# Substitutions in a minibinder directed against a Eubacteriales helix-turn-helix protein

The binder covered an exposed strand edge and the adjoining helices of its target, a helix-turn-helix protein from Eubacteriales. All structures and binding changes were computed rather than measured, with a model assessing each predicted interface.

Target sequence: MKETARGGYGIVYREIMRNPDIPPESKAIYAYLCSFAGNGDTCYPRVETMQKELCMGKQRFNKYMSILIDSGVVVREREKVGNLAGHNVYKITHRADFS

Starting 87-residue minibinder: QPPNLAIRGVKRLSDNRMRGRIVDPESGEVLYEVEATAKKPENLAYKFAKALVIAIELEATGNDEDEYEEEDDDDSITVRRLAPKPQ

The binder's first strand paired with target Gly10 and Val12, while its helix lay across target Met17, Pro24, Lys27 and Ala28. Each design was built on and compared with the reference, the best sequence up to that point, beginning with the starting minibinder.

## 1. A6Q

Binder Ala6, in the first strand, rested against target Tyr9. In mutant A6Q, predicted target binding was diminished. The complex could not be modelled reliably, so crowding by the longer side chain was only a possible cause. Alanine was retained.

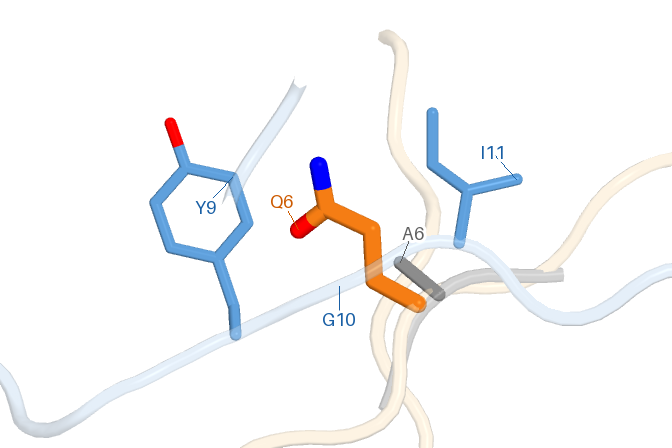
A6Q beside target Tyr9, Gly10 and Ile11, with the old side chain gray, the new one orange and target residues blue. In every panel, a dashed line is a polar contact in that particular model; the description keeps to bonds found in a majority of the models.

## 2. N4V/P41V

Binder Asn4, in the first strand, lay against target Ile11 and Tyr13, and Pro41, in the binder helix, grazed target Cys55. Compared with the reference, N4V/P41V was predicted to preserve affinity. Val41 sat more closely against Cys55, but Val4 only brushed target Arg14, and binder Pro25 lost its packing with target Tyr9 and Ile11. Gains and losses may have cancelled, and neither substitution was kept.

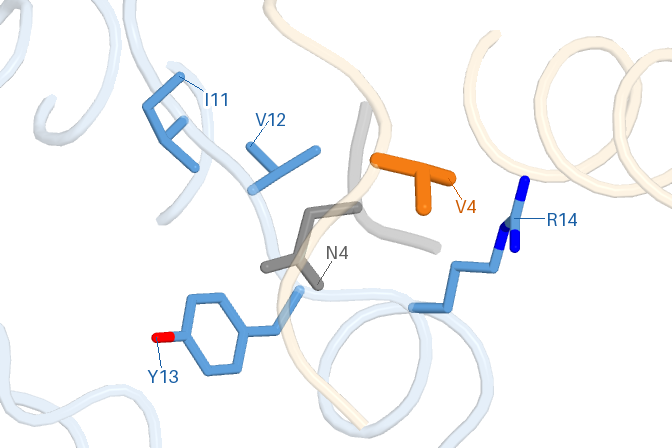
N4V with target Ile11, Val12, Tyr13 and Arg14.

## 3. A6E

Substitution A6E placed an acidic side chain where binder Ala6 met target Tyr9. It was predicted to underperform the reference and was discarded. No dependable binding mode emerged, although the agreement with glutamine suggested that size or polarity mattered more than charge alone.

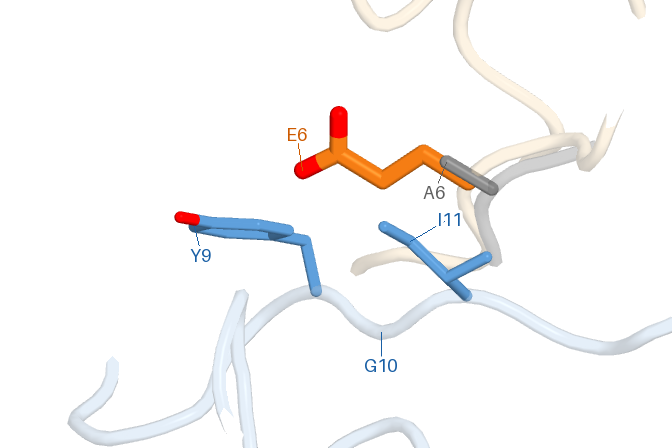
A6E with target Tyr9, Gly10 and Ile11.

## 4. I7K

Binder Ile7, in the first strand, formed a backbone hydrogen bond with target Gly10 and contacted target Val12. Mutant I7K showed diminished binding in the model and was not kept. Its placement on the target was uncertain, but burying a charge beside nonpolar Val12 would plausibly have been costly.

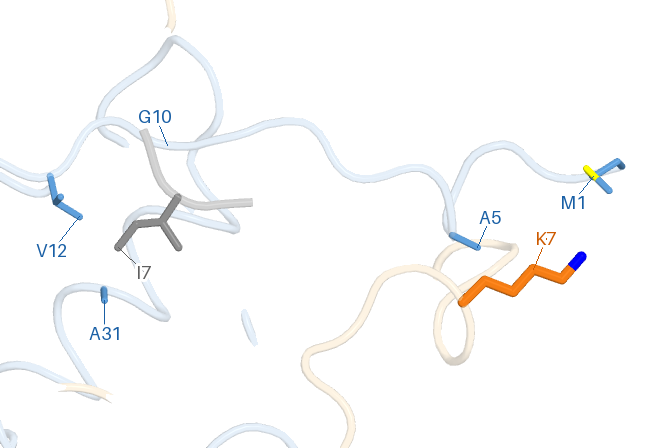
I7K, superimposed on the earlier design's pose, with target Gly10, Val12 and Ala31.

## 5. N4I

Binder Asn4, a polar residue against target Ile11 and Tyr13, was replaced with isoleucine. Relative to the reference, N4I was predicted to enhance affinity, and it was carried forward.

Ile4 kept both partners. Binder Pro3 gained a backbone hydrogen bond with target Arg14, and binder Leu5 and Ile56 reached target Arg14 and Arg18, respectively, although binder Pro25 lost its packing. Isoleucine probably suited this hydrophobic patch better than an amide did. The shorter valine, tested only alongside P41V, had not held these partners.

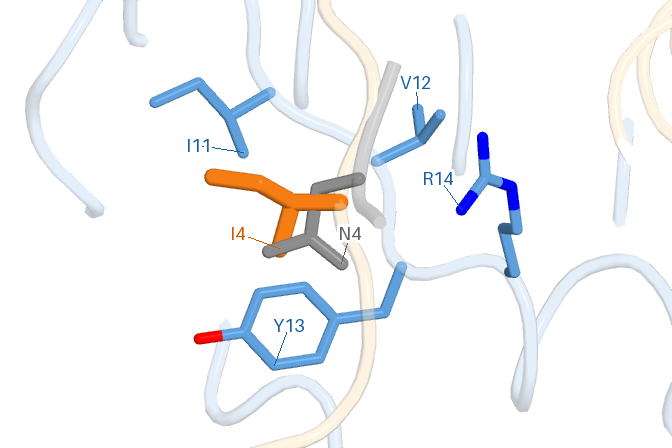
N4I with target Ile11, Val12, Tyr13 and Arg14.

## 6. I7V

Substitution I7V removed one carbon from binder Ile7, which lay against target Gly10 and Val12. Its computed standing matched the reference. Val7 kept the backbone bond to Gly10 and the Val12 contact, and binder Arg8 gained a hydrogen bond to the backbone of target Gly8. Either branched hydrophobic residue appeared acceptable, and the reference was unchanged.

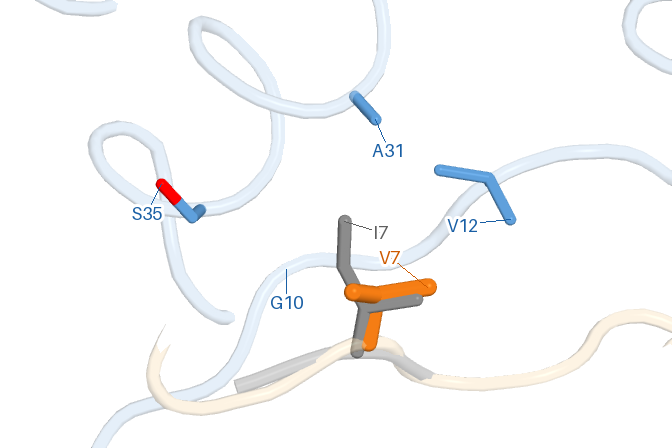
I7V with target Gly10, Val12, Ala31 and Ser35.

## 7. A6Q

Binder Ala6, still against target Tyr9, was again changed to glutamine, now in the presence of Ile4. The mutant's predicted binding was greatly diminished, and it was dropped. Once more no reliable complex was obtained, suggesting that better packing nearby did not make room for glutamine.

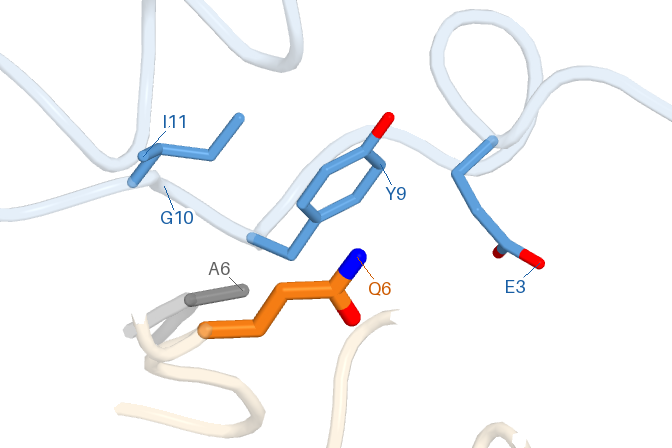
A6Q with target Glu3, Tyr9, Gly10 and Ile11.

## 8. Y46K

Tyr46, in the binder helix, contacted target Pro24 and Glu25. Compared with the reference, Y46K was predicted to enhance affinity, and it was adopted. Lys46 retained both contacts, and binder Pro25 returned to target Tyr9. Lysine's aliphatic stem could replace the ring's packing while its positive charge complemented Glu25, although no salt bridge was seen.

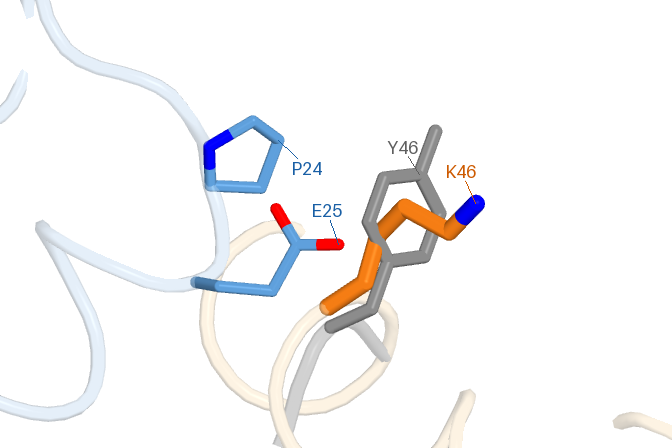
Y46K with target Pro24 and Glu25.

## 9. R8L

Binder Arg8, in the first strand, lay along target Gly8 and Tyr9. Substitution R8L was predicted to match the reference and was not adopted. Leu8 contacted target Ala5 and Tyr9, while binder Val10 and Pro25 parted from target Ser35 and Tyr9, respectively. The positive charge seemed dispensable, but a hydrophobic replacement offered no net benefit.

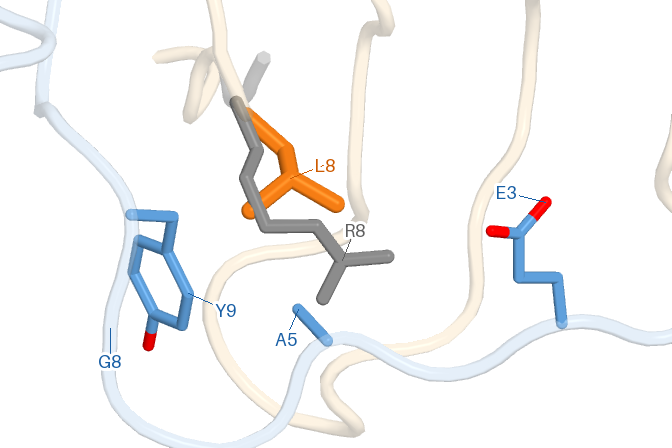
R8L with target Glu3, Ala5, Gly8 and Tyr9.

## 10. R12S

Binder Arg12, in the second strand, hydrogen-bonded to the backbone of target Lys52 and leaned on target Glu53 and Cys55. In mutant R12S, modelled binding was diminished. Ser12 kept only the Glu53 contact, and the hydrogen bond from binder Pro2 to target Arg14 was also lost. Serine was probably too short to reach the other partners, and arginine was retained.

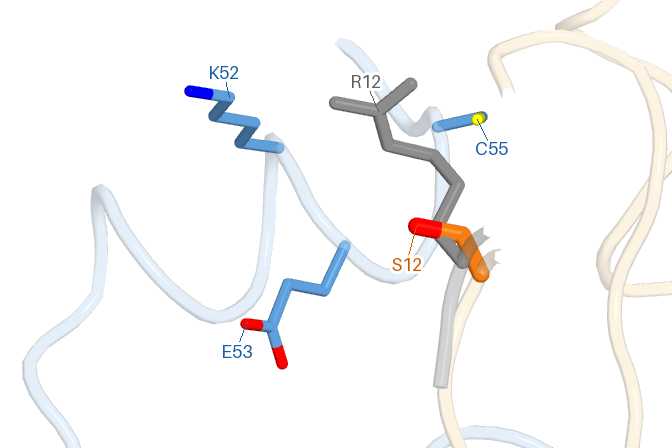
R12S with target Lys52, Glu53 and Cys55.

## 11. A6S

A6S added a hydroxyl to binder Ala6, beside target Tyr9. Relative to the reference, it was predicted to reduce affinity and was not kept. Ser6 hydrogen-bonded to the backbone of target Gly10, and binder Gly9 paired with target Gly8. However, packing was lost at binder positions 6, 8, 10 and 23. The added hydrogen bonds apparently did not repay the poorer fit.

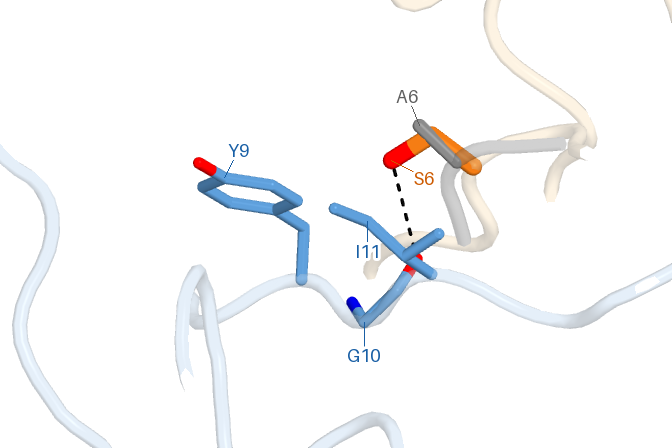
A6S with target Tyr9, Gly10 and Ile11.

## 12. R8S

Substitution R8S shortened binder Arg8, which contacted target Gly8 and Tyr9. It outperformed the reference in the prediction and replaced it.

Ser8 stayed against Tyr9, and the interface spread along the target's N-terminal segment. Binder Arg21 formed a salt bridge with target Glu3, while target Ala5 met binder Val23 and made a backbone hydrogen bond with binder Gly28. Binder Ile7, Val10 and Pro25 lost some packing. Since leucine had also removed the charge without benefit, serine's small size or polarity may have let this segment settle against the binder.

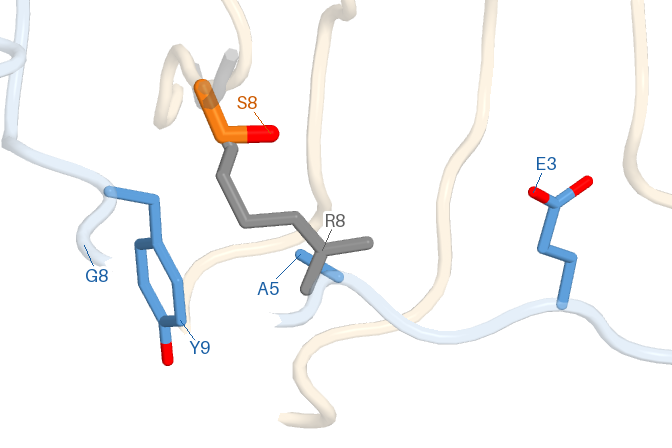
R8S with target Glu3, Ala5, Gly8 and Tyr9.

## 13. E29I

Glu29, in a binder loop, touched target Lys2. In mutant E29I, predicted binding was preserved. Ile29 made the same contact, which suggested that charge pairing contributed little there. The reference kept glutamate.

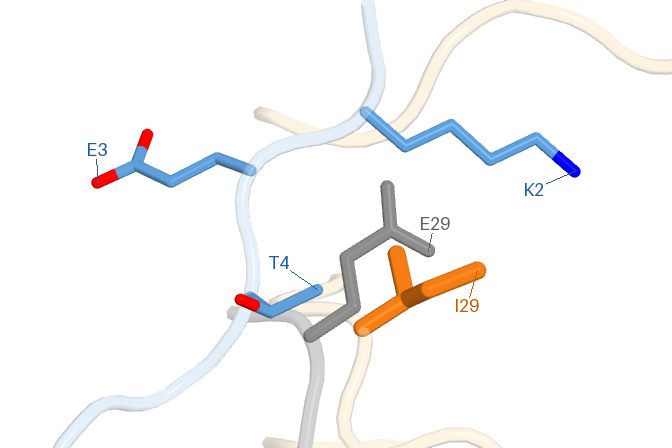
E29I with target Lys2, Glu3 and Thr4.

## 14. L5F/V10I

Binder Leu5, in the first strand, paired through its backbone with target Val12, and Val10, in a binder loop, only skimmed target Tyr32, Ser35 and Glu53. Compared with the reference, L5F/V10I was predicted to enhance affinity greatly, and both substitutions were carried forward.

Phe5 kept the backbone bond and lay against target Arg14, which binder Ala60 now also touched. Ile10 settled onto target Ala31 and Tyr32. The larger side chains probably filled loosely packed space, and aromatic rings can interact favorably with arginine, but neither substitution was tested alone.

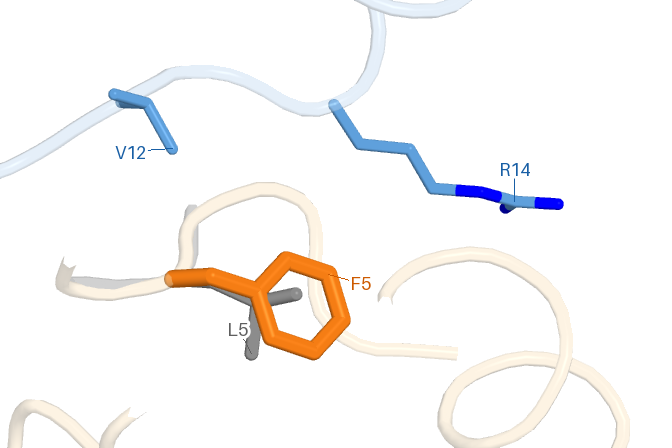
L5F with target Val12 and Arg14.

## 15. A60L

Ala60, in the binder helix, abutted target Arg14. Substitution A60L was computed to underperform the reference and was discarded. Leu60 still touched Arg14, but that arginine lost its salt bridge with binder Glu57 and its contact with binder Ile56. Binder Val23 also left target Tyr9. The added bulk probably displaced Arg14 from its other partners.

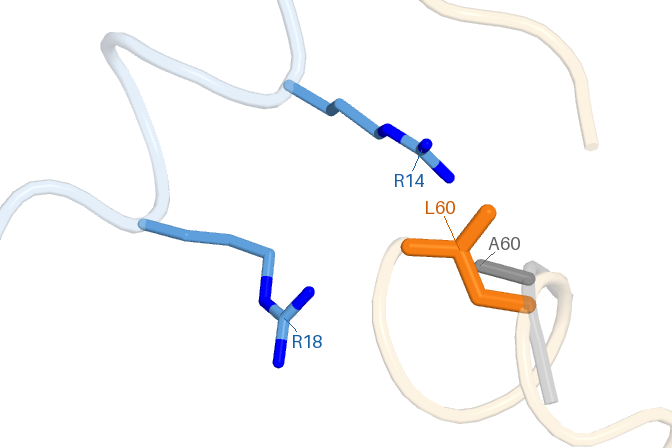
A60L with target Arg14 and Arg18.

## 16. D24S

Asp24, in a binder loop, made only marginal contact with target Tyr9. Mutant D24S showed preserved binding in the model. Ser24 had no persistent partner on the target, consistent with a peripheral position, and the substitution was not adopted.

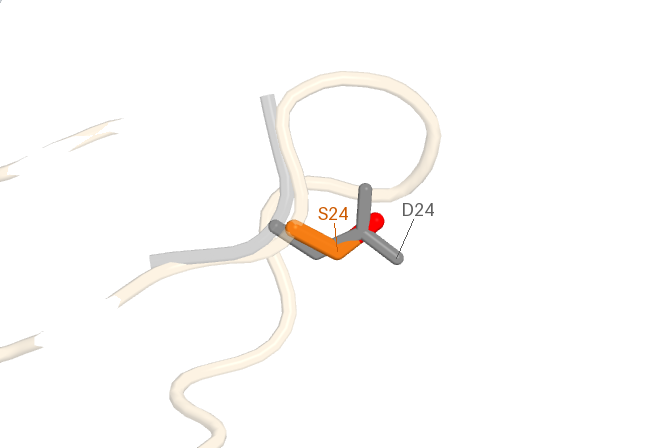
D24S, with no target residue near enough to be drawn.

## 17. E57R

Glu57, in the binder helix, formed salt bridges with target Arg14 and Arg18. Relative to the reference, E57R was predicted to reduce affinity. Arg57 made no lasting contact, and binder Ala60 separated from Arg14, although binder Pro2 and Phe5 gained interactions. The charge reversal probably turned attraction into repulsion, and glutamate was retained.

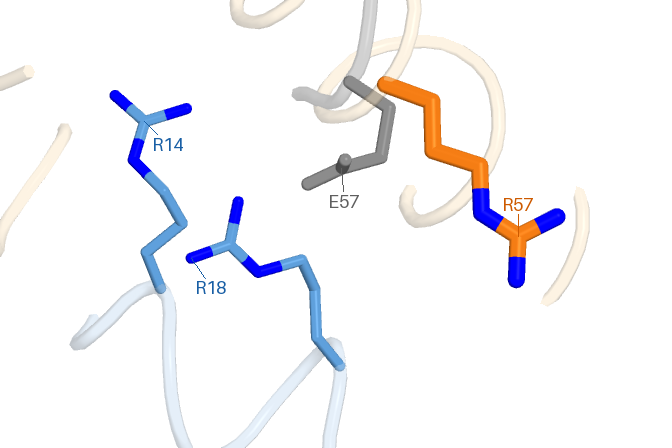
E57R with target Arg14 and Arg18.

## 18. A45P

Ala45, early in the binder helix, lightly touched target Pro24, Ala28, Leu54 and Met56. Substitution A45P was predicted to match the reference and was not kept. Pro45 fitted against Met56, a gain that may have been too small to matter or offset by proline's strain on a helix.

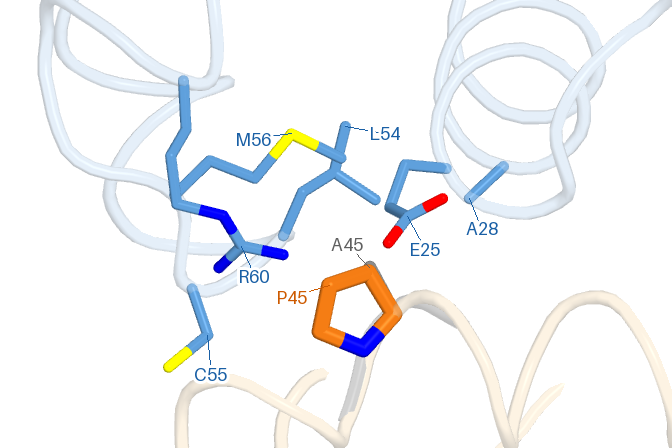
A45P with target Ala28, Leu54 and Met56.

## 19. A6G/I7V

In the first strand, binder Ala6 contacted target Tyr9, while binder Ile7 hydrogen-bonded to target Gly10 and touched target Val12. In mutant A6G/I7V, predicted binding was enhanced, and both substitutions were kept.

Gly6 only brushed target Tyr9, Gly10 and Ile11. Val7 kept the backbone bond and nestled against target Gly10, Val12 and Ser35. Trimming both side chains may have let the strand seat more closely. I7V alone had been neutral, which hinted at a role for glycine, but that test used an earlier reference, so the gain could be assigned only to the pair.

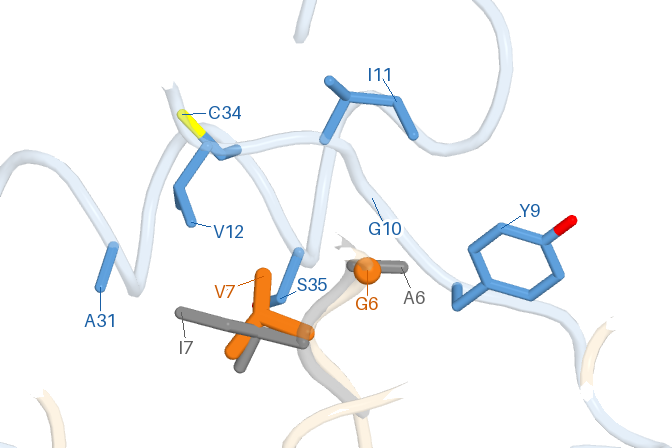
A6G/I7V with target Tyr9, Gly10, Ile11, Val12 and Ser35.

## Final design and interface preferences

The best design overall was design 19, which carried N4I/L5F/A6G/I7V/R8S/V10I/Y46K. It was predicted to bind far better than the starting minibinder, and its interface was modelled with confidence.

Final sequence: QPPIFGVSGIKRLSDNRMRGRIVDPESGEVLYEVEATAKKPENLAKKFAKALVIAIELEATGNDEDEYEEEDDDDSITVRRLAPKPQ

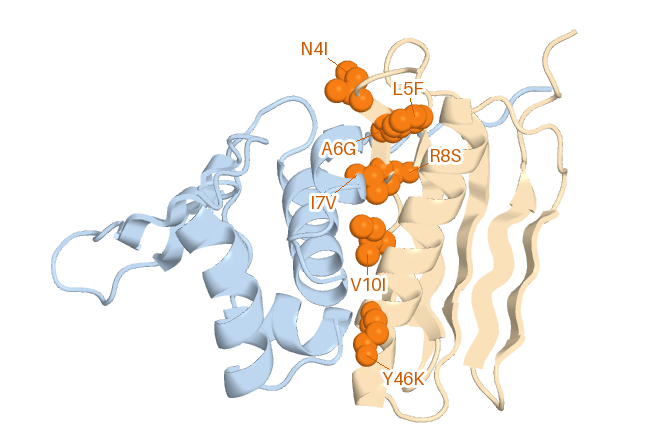
The whole final complex, with the target pale blue, the binder pale orange and side chains that differ from the start as orange spheres.

The predictions favored a binder strand paired with target Gly10 and Val12 and supported by hydrophobic side chains. These were isoleucine at binder position 4 against target Ile11 and Tyr13, valine or isoleucine at position 7, and the pair Phe5 and Ile10, facing target Arg14 and the Ala31–Ser35 stretch, respectively. Small residues were preferred beside target Tyr9: alanine at binder position 6, or glycine together with Val7, and serine at position 8, which accompanied wider contact with the target's N-terminal segment.

Around this strand, the predictions favored a long arginine at binder position 12 reaching target Lys52 and Glu53, lysine at position 46 near target Glu25, and glutamate at position 57 facing target Arg14 and Arg18. Binder Ala49, Leu52, Val53 and Ile56 supplied nonpolar helix contacts but were not varied. The changes to avoid in the binder, according to the model, were larger polar residues at position 6, lysine at 7, shortening to serine at 12, charge reversal at 57 and added bulk at 60.